# Reading a minibinder's interface with dihydroneopterin aldolase

The target was 7,8-dihydroneopterin aldolase, an enzyme of folate biosynthesis, from an unclassified Chloroflexota bacterium. The binding site spanned helices and neighbouring loops, with a mix of hydrophobic and charged side chains.

Target sequence: MTDRIMLQRMRFSGRHGLTAEERLEPQPFEVDVELATNLQPAGVDDDLGLTVDYGRVFEVCRELVEATNFKLLEAIAEGIAHELLREFPVSEVTVRVRKMKPPIPGRLDWAGVEIRRTRSLGDRRREG

Starting binder, 78 residues: GLRLSIEQADLLMEYAKITGRMNDVYDAIFGLAYVPEEERDEFFAQLREVLENATEEEAIAFMKRRIAYRDEVKRRLQ

Modelled complex:
């Protein structure tokens, strides 16, 4: 499946990182999401019920970044991917999370992670 | 809405570290947005007690009950 829904450069204020300052003070984050699903039925019929509510996708991302306090960008990305796969009938989610002011000495615009998760196989290991 | 304190976030991460069940943490977080602050405070007080005093199996059972409760609350709000 190559069809994707994309939400790009969603901007949120969050408190995430390893330093005390990062955990206490809000910082700028950016999130990208791509959802792999067949878009043809919704497009052919012009039917909102056959596609993904990207307003809800945006809110999932906002809730994870704004409500939580994680040390790692990986934890933010994983939580977003987990919830999107749980809420929507999509085969794959790609999530990118960028910290726009990383506490790294030097000249760097951002630090980020990208993960890709699939629906069926990823959950079996949790039950162990 | 929901804004976890550092202490609350660290308790959830301790659960994940002990149990290996990080997905339970995410399920709990998305559920806590639907309950009043007083119920959120009670949840974290109970989680702290469970992590200090209970077995891994008991901690997992506690978390699963809270996630199931969240699903019931969401159903009532519809």
């Amino acid at each position: 499946m190559t069809d994707r829904i994309m939400l790009q450069r969603m901007r949120f204020s969050g408190r995430h990182g390893l330093t005390a300052e990062e955990r206490l003070e809000p910082q700028p984050f950016e999130v990208d999401v791509e959802l792999a699903t067949n878009l043809q039925p919704a497009g052919v019929d012009d039917d909102l019920g056959l596609t993904v509510d990207y307003g809800r996708v945006f809110e999932v991302c906002r809730e994870l970044v704004e409500a939580t306090n994680f040390k790692l960008l990986e934890a933010i990305a994983e939580g977003i991917a987990h919830e999107l796969l749980r809420e929507f009938p999509v085969s794959e989610v790609t999530v990118r999370v960028r910290k726009m002011k990383p506490p790294i000495p030097g000249r760097l615009d951002w630090a980020g992670v990208e993960i890709r998760r699939t629906r069926s196989l990823g959950d079996r290991r949790r039950e162990g | 809405g929901l804004r976890l304190s550092i202490e609350q976030a660290d308790l959830l991460m301790e659960y994940a570290k002990i149990t290996g069940r990080m997905n339970d943490v995410y399920d709990a977080i998305f559920g806590l947005a639907y309950v009043p602050e007083e119920e959120r405070d009670e949840f974290f007080a109970q989680l702290r007690e469970v992590l200090e005093n209970a077995t891994e199996e008991e901690a997992i059972a506690f978390m699963k009950r809270r996630i199931a409760y969240r699903d019931e609350v969401k159903r009532r709000l519809q």

All the structures and outcomes here were computed, with each prediction judged at the interface, and none was measured. Each design was made from the best one so far, which we will call the parent, and compared with it.

## Arginine in place of Asp10, isoleucine in place of Arg70

We begin with a pair. The binder's Asp10, on helix 1, formed a salt bridge with target Arg23, while its Arg70, on helix 4, sat near the like charge of target Arg86.

Together the mutations were predicted to destabilize the complex. Neither new residue held a steady contact, and binder Ile6 and Ala9 lost packing. Turning an attraction to Arg23 into a repulsion was a plausible cause, though it was not tested alone.

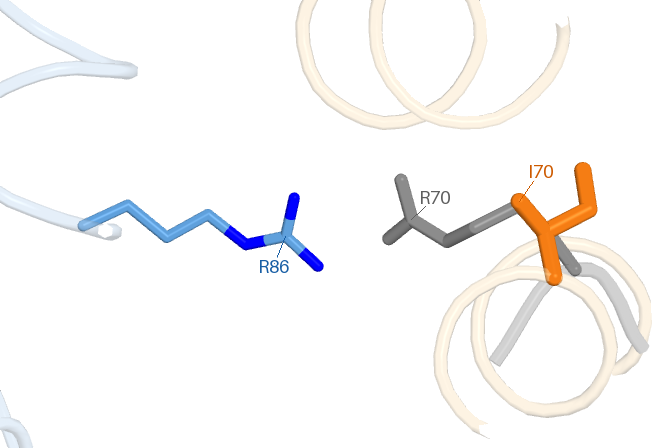
Isoleucine in place of binder Arg70 near target Arg86, with the old side chain gray, the new one orange and the target blue. Here and below, any dashes link polar atoms that lie close in one sampled model; the description keeps to bonds found in a majority of the models.

## Lysine in place of Phe30

On binder helix 2, Phe30 lay against the target's Val60, Glu63, Leu64 and Glu83.

Lysine was predicted to be very harmful, and the binder could not be placed reliably. Despite the nearby glutamates, pushing a charge against valine and leucine was probably costly.

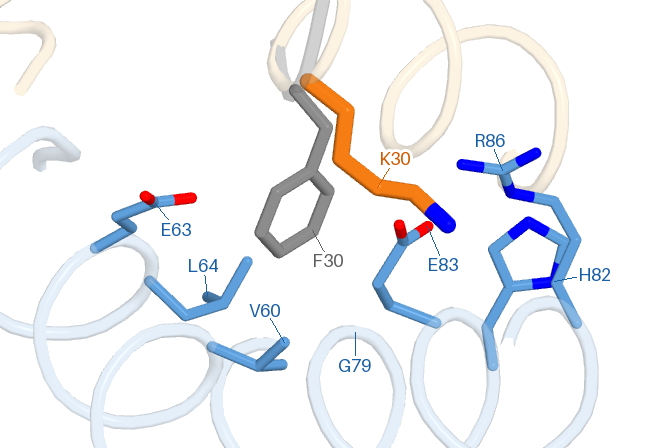
Lysine in place of Phe30, overlaid on the parent's pose near target Val60, Glu63, Leu64 and Glu83.

## Tyrosine in place of Asp27

The binder's Asp27, a turn earlier, hydrogen-bonded to target His82 and sat close to the similarly charged Glu83.

This mutation was predicted to destabilize the complex severely, leaving its arrangement uncertain. Perhaps the ring was too bulky for the space beside His82.

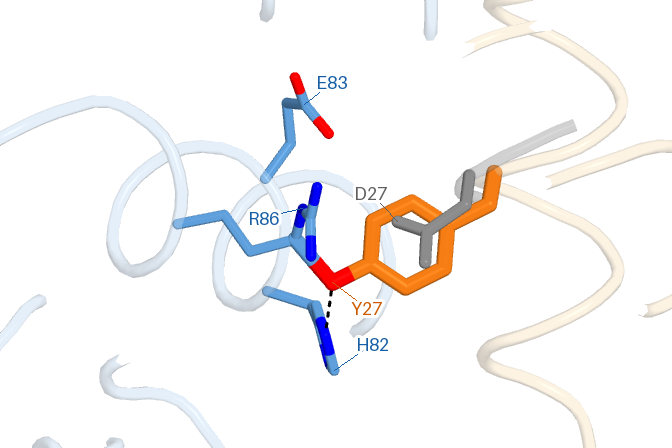
Tyrosine in place of Asp27, with target His82, Glu83 and Arg86.

## Isoleucine in place of Met22, threonine in place of Asp27

Here the binder's Met22, which rested on target Phe70, changed along with Asp27, the partner of target His82.

The pair was predicted to be harmful. Threonine kept the hydrogen bond, while isoleucine lost touch with Phe70. The cost could not be assigned to either mutation alone.

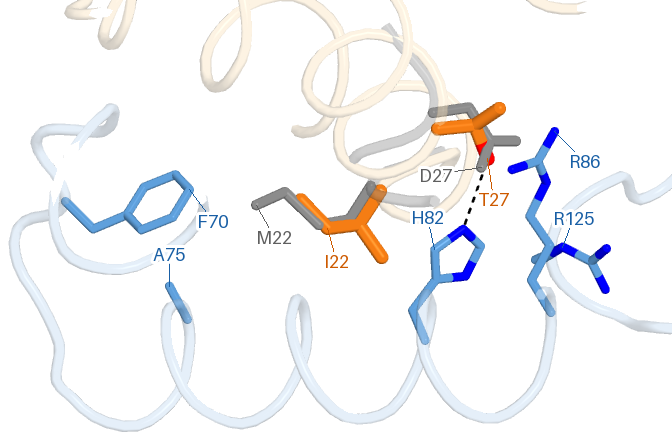
Isoleucine in place of Met22 and threonine in place of Asp27, with target Phe70, His82 and Arg86.

## Methionine in place of Ala9, glutamate in place of Lys64

Ala9, on binder helix 1, touched target Asn69. Lys64, on helix 4, had no regular partner on the target.

This design was predicted to stabilize the complex and became the parent. Met9 reached across the target's Thr68, Asn69 and Phe70, and binder Tyr34 gained a hydrogen bond to target Arg56. Glu64 made no steady contact. Fuller coverage of the loop was the likelier explanation, although the mutations came together.

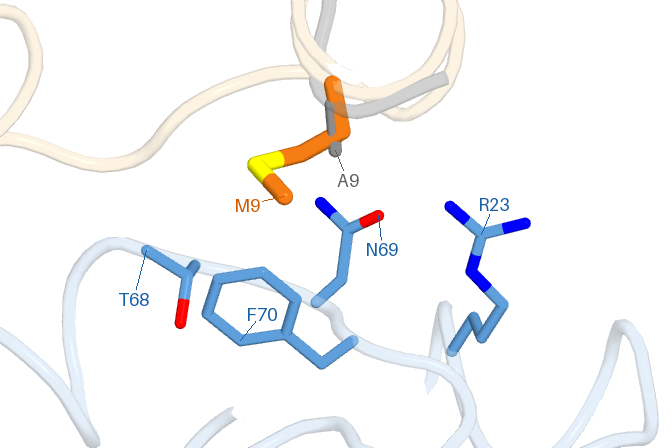
Methionine in place of Ala9, with target Arg23, Thr68, Asn69 and Phe70.

## Arginine in place of Asp71

In the new parent, Asp71 on helix 4 formed a salt bridge with target Arg86.

Reversing that charge was predicted to be harmless, though with no gain to carry forward. The new arginine leaned against Arg86 despite their like charges. Either the bridge contributed little or the added packing compensated.

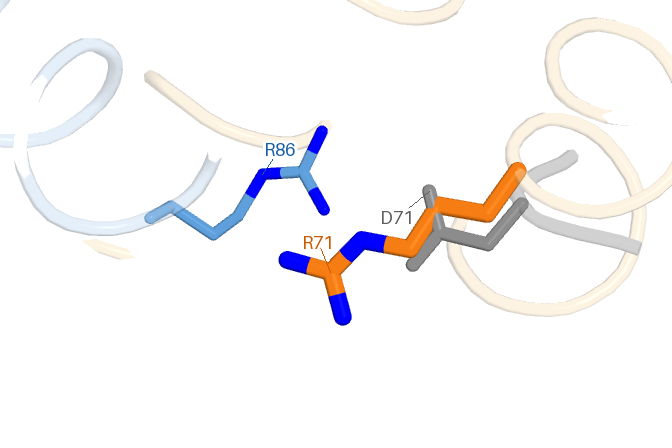
Arginine in place of Asp71, with target Arg86.

## Valine in place of Ile6, histidine in place of Phe30

The binder's Ile6 lay against target Arg23 and Leu24, and its Phe30 against Val60, Leu64 and Glu83.

Predicted stability hardly moved, and the parent stayed. Valine kept only Arg23. Histidine touched Glu83 and hydrogen-bonded to target Glu63 and Glu87, so polar contacts at the rim may have replaced the lost hydrophobic ones.

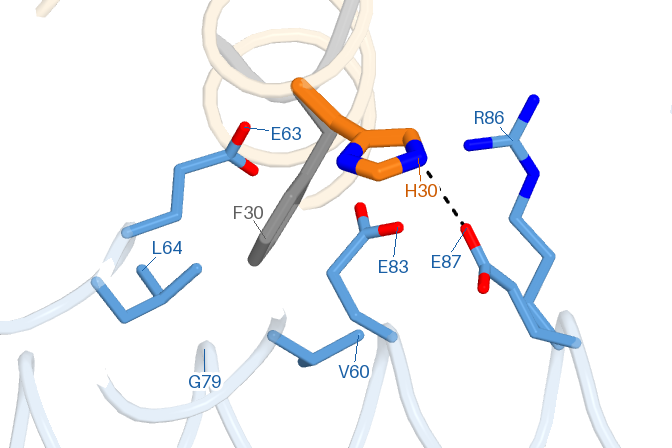
Histidine in place of Phe30, with target Val60, Glu63, Leu64, Glu83 and Glu87.

## Tryptophan in place of Arg3, histidine in place of Tyr26

Arg3, in the binder's opening loop, lay against target Arg15. Tyr26, on helix 2, nestled among target Phe70, Glu78, Gly79 and His82 and hydrogen-bonded to the backbone of Ala75.

The prediction was a large destabilization. Tryptophan still touched Arg15, but histidine retained only Glu78 and Gly79. That pointed toward the shorter ring at position 26, without clearing the tryptophan.

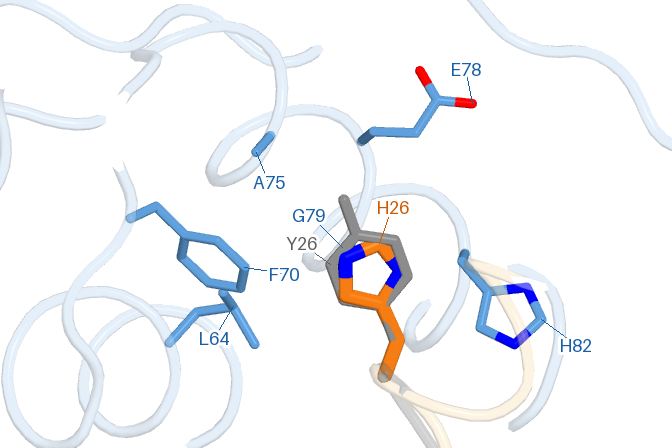
Histidine in place of Tyr26, with target Phe70, Ala75, Glu78, Gly79 and His82.

## Leucine in place of Phe30

We return to the binder's Phe30 and its seat on target Val60, Leu64 and Glu83.

Leucine was predicted to be harmless, but it was not kept. It covered the same residues plus Glu63, suggesting that this patch did not require an aromatic ring.

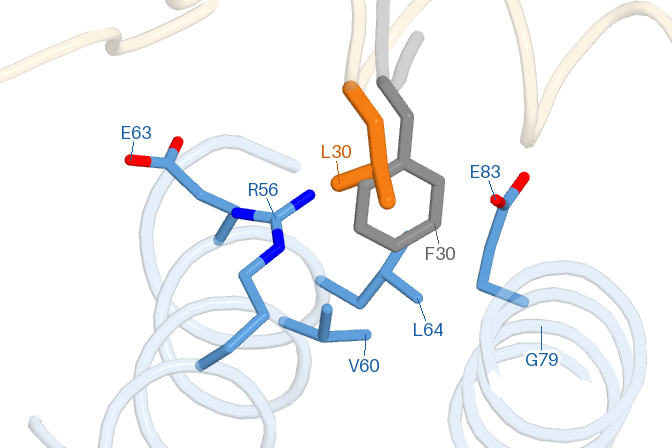
Leucine in place of Phe30, with target Val60, Glu63, Leu64 and Glu83.

## Aspartate in place of Leu4

Leu4, in the opening loop, used its backbone to hydrogen-bond with target Ala67 and Asn69.

Aspartate was predicted to be highly destabilizing. Both bonds vanished, and the loop shifted, taking binder Leu2 from target Ala67 to Arg15 and Leu24. Why would a side chain matter to backbone bonds? Presumably leucine helped hold the loop in position.

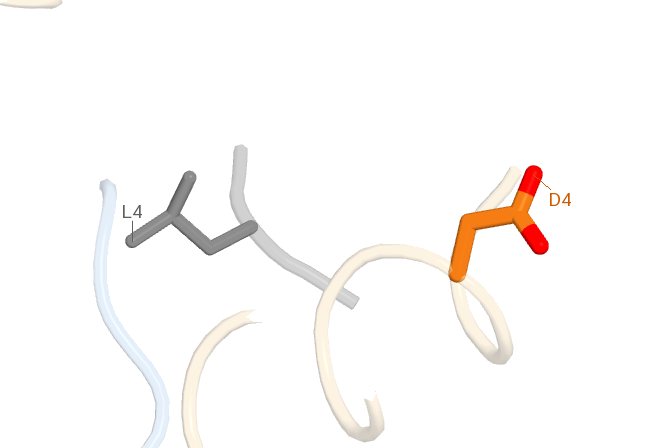
Aspartate in place of Leu4, with the old binder overlaid on the new pose and no target residue near enough to draw.

## Arginine in place of Tyr26

The binder's Tyr26, remember, spanned target Phe70, Glu78, Gly79 and His82 while bonding to the Ala75 backbone.

Arginine was predicted to do great harm, and no trustworthy pose emerged. Even with Glu78 nearby, a flexible, charged chain apparently could not substitute for the flat ring and its hydroxyl.

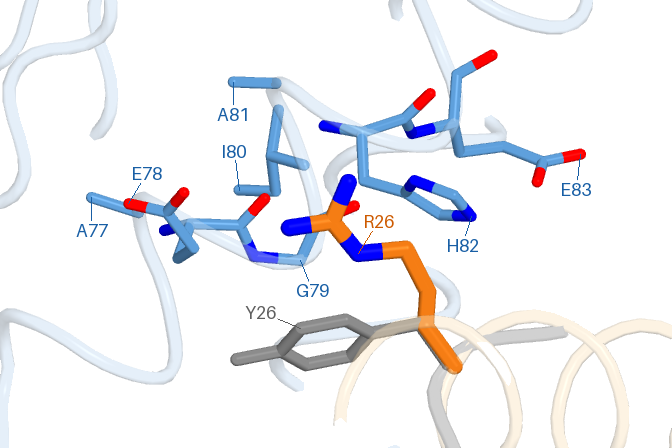
Arginine in place of Tyr26, overlaid on the parent's pose near target Glu78, Gly79 and His82.

## Tyrosine in place of Asp27, phenylalanine in place of Lys74

In this parent, Asp27 bonded to target His82 and formed a salt bridge with Arg86. Lys74, on helix 4, paired with target Glu87 and sat near Arg56.

The design was predicted to destabilize the complex sharply, with the binder's placement in doubt. Tyrosine at 27 had done the same alone in the starting design, so the phenylalanine's share was unknown.

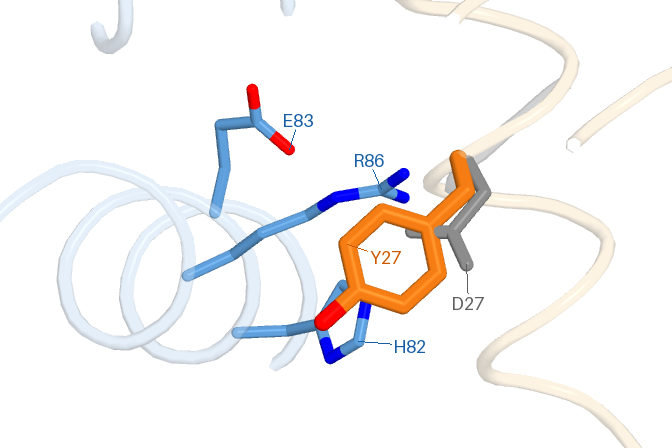
Tyrosine in place of Asp27, overlaid on the parent's pose near target His82, Glu83 and Arg86.

## Tryptophan in place of Phe30

Now a larger ring replaced the one the binder laid on target Val60, Leu64 and Glu83.

It was predicted to be harmful. Tryptophan touched the same residues as the tolerated leucine, so the contacts did not explain the loss. Its bulk may have strained the fit.

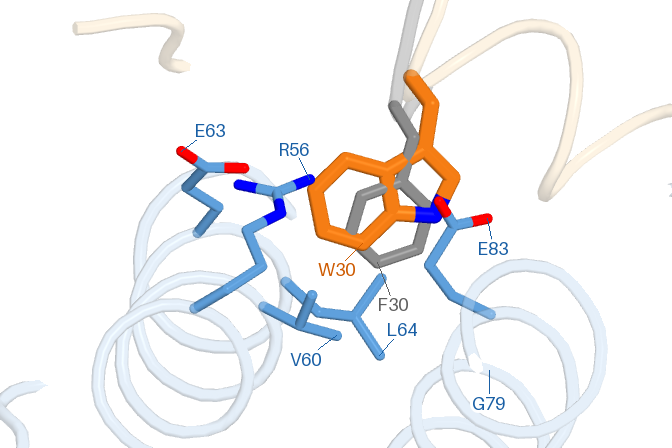
Tryptophan in place of Phe30, with target Val60, Glu63, Leu64 and Glu83.

## Asparagine in place of Met22

This time the binder's Met22, the helix 2 residue resting on target Phe70, changed alone.

The mutation was predicted to be neutral, and the parent stood. Asparagine let go of Phe70, so that contact seemed dispensable. This cast some suspicion on Thr27 in the earlier pair, although isoleucine at 22 could have had a cost of its own.

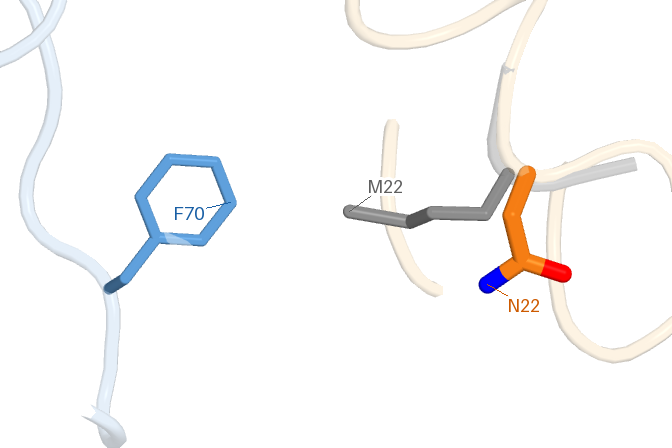
Asparagine in place of Met22, with target Phe70.

## Alanine in place of Leu4, serine in place of Met9

Both binder residues held the same stretch of target: Leu4 through backbone bonds to Ala67 and Asn69, and Met9 by covering Thr68 through Phe70.

Shrinking them was predicted to be very harmful. Serine hydrogen-bonded to the Asn69 backbone but reached neither neighbour. Alanine lost its contacts and the loop shifted as it had with aspartate, again suggesting a positioning role for leucine, though serine may have added to the damage.

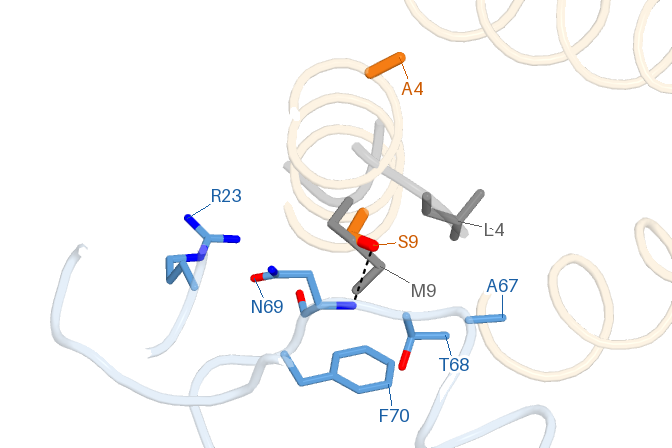
Alanine in place of Leu4 and serine in place of Met9, with target Ala67, Thr68, Asn69 and Phe70.

## Glycine in place of Ile6, leucine in place of Asp10

On binder helix 1, Ile6 covered target Arg23 and Leu24, and Asp10 paired with Arg23.

These mutations were predicted to destabilize the complex. Glycine only grazed target Asn69, and leucine found no lasting partner. Lost packing, the lost salt bridge or a floppier helix could each have contributed.

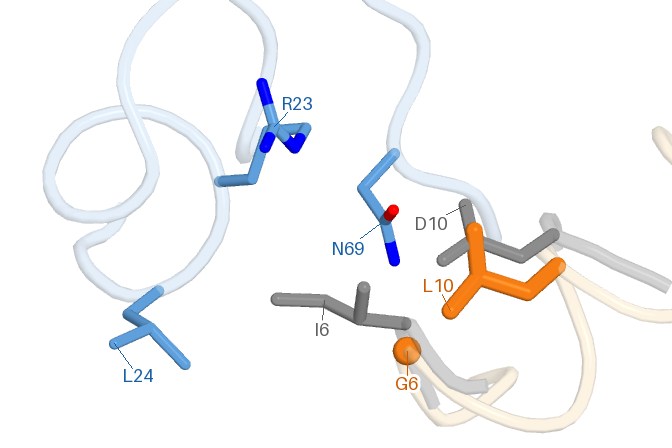
Glycine in place of Ile6 and leucine in place of Asp10, with target Arg23, Leu24 and Asn69.

## Phenylalanine in place of Met9

The binder's Met9 stretched over target Thr68, Asn69 and Phe70.

Phenylalanine was predicted to be harmless without being helpful, so methionine stayed. The ring covered the same residues, suggesting that hydrophobic reach mattered more than exact shape.

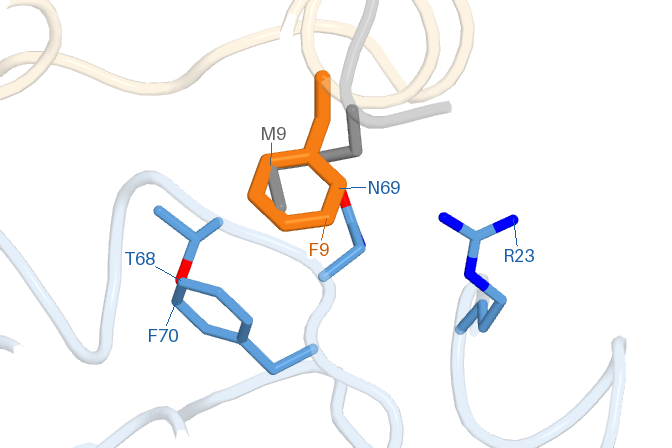
Phenylalanine in place of Met9, with target Thr68, Asn69 and Phe70.

## Phenylalanine in place of Arg70

The binder's Arg70, on helix 4, faced the positive charge of target Arg86.

This mutation was predicted to be helpful and was kept. The ring made no steady target contact, so relief from repulsion was a possible reason, though a like charge at position 71 had been tolerated. Isoleucine had removed this charge too, but the accompanying mutation of Asp10 may have masked any benefit.

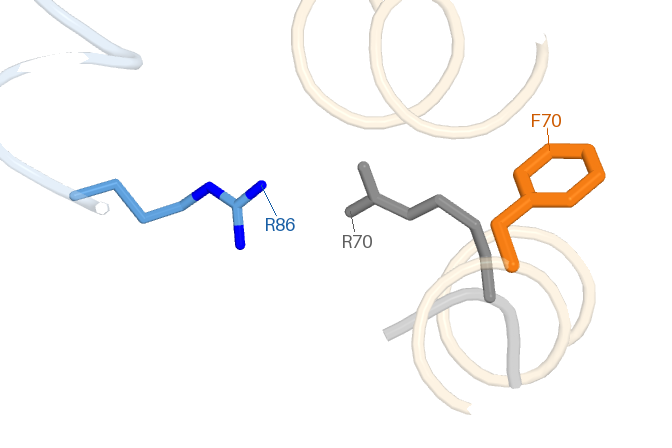
Phenylalanine in place of binder Arg70, with target Arg86.

## The resulting binder

The best design carried methionine in place of Ala9, glutamate in place of Lys64 and phenylalanine in place of Arg70. It was predicted to form a much more stable complex than the starting design, with a confidently modelled interface.

Final sequence: GLRLSIEQMDLLMEYAKITGRMNDVYDAIFGLAYVPEEERDEFFAQLREVLENATEEEAIAFMERRIAYFDEVKRRLQ

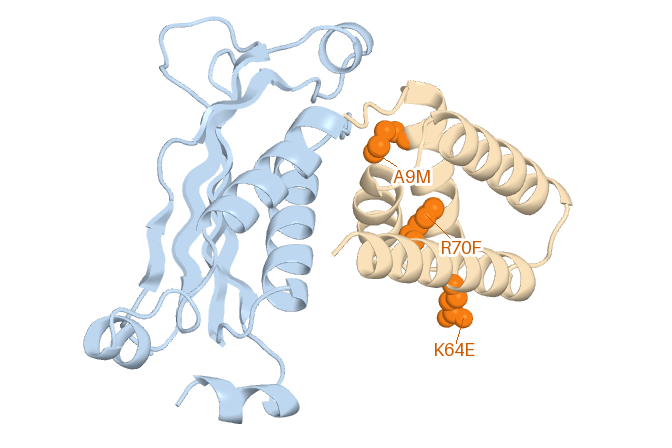
The whole final complex, with the target pale blue, the binder pale orange and the mutated side chains as orange spheres.

## What this target wanted

On binder helix 2, the predictions favored tyrosine at 26, lying between target Phe70 and His82 and bonding to the Ala75 backbone. They favored aspartate at 27, beside His82 and Arg86, and a medium-sized hydrophobic residue at 30, over Val60 and Leu64. Histidine also served at 30 in one paired design.

Toward the binder's N-terminus, they favored leucine at 4, with its backbone bonded to target Ala67 and Asn69, and methionine or phenylalanine at 9. Paired mutations also supported keeping a branched hydrophobic residue at 6 and aspartate at 10, both facing target Arg23. On helix 4, phenylalanine was preferred to arginine at 70, while the contacts made by Met22 and Asp71 appeared expendable.

The clearest things to avoid, by these predictions, were aspartate at 4, arginine at 26, tyrosine at 27, and lysine or tryptophan at 30.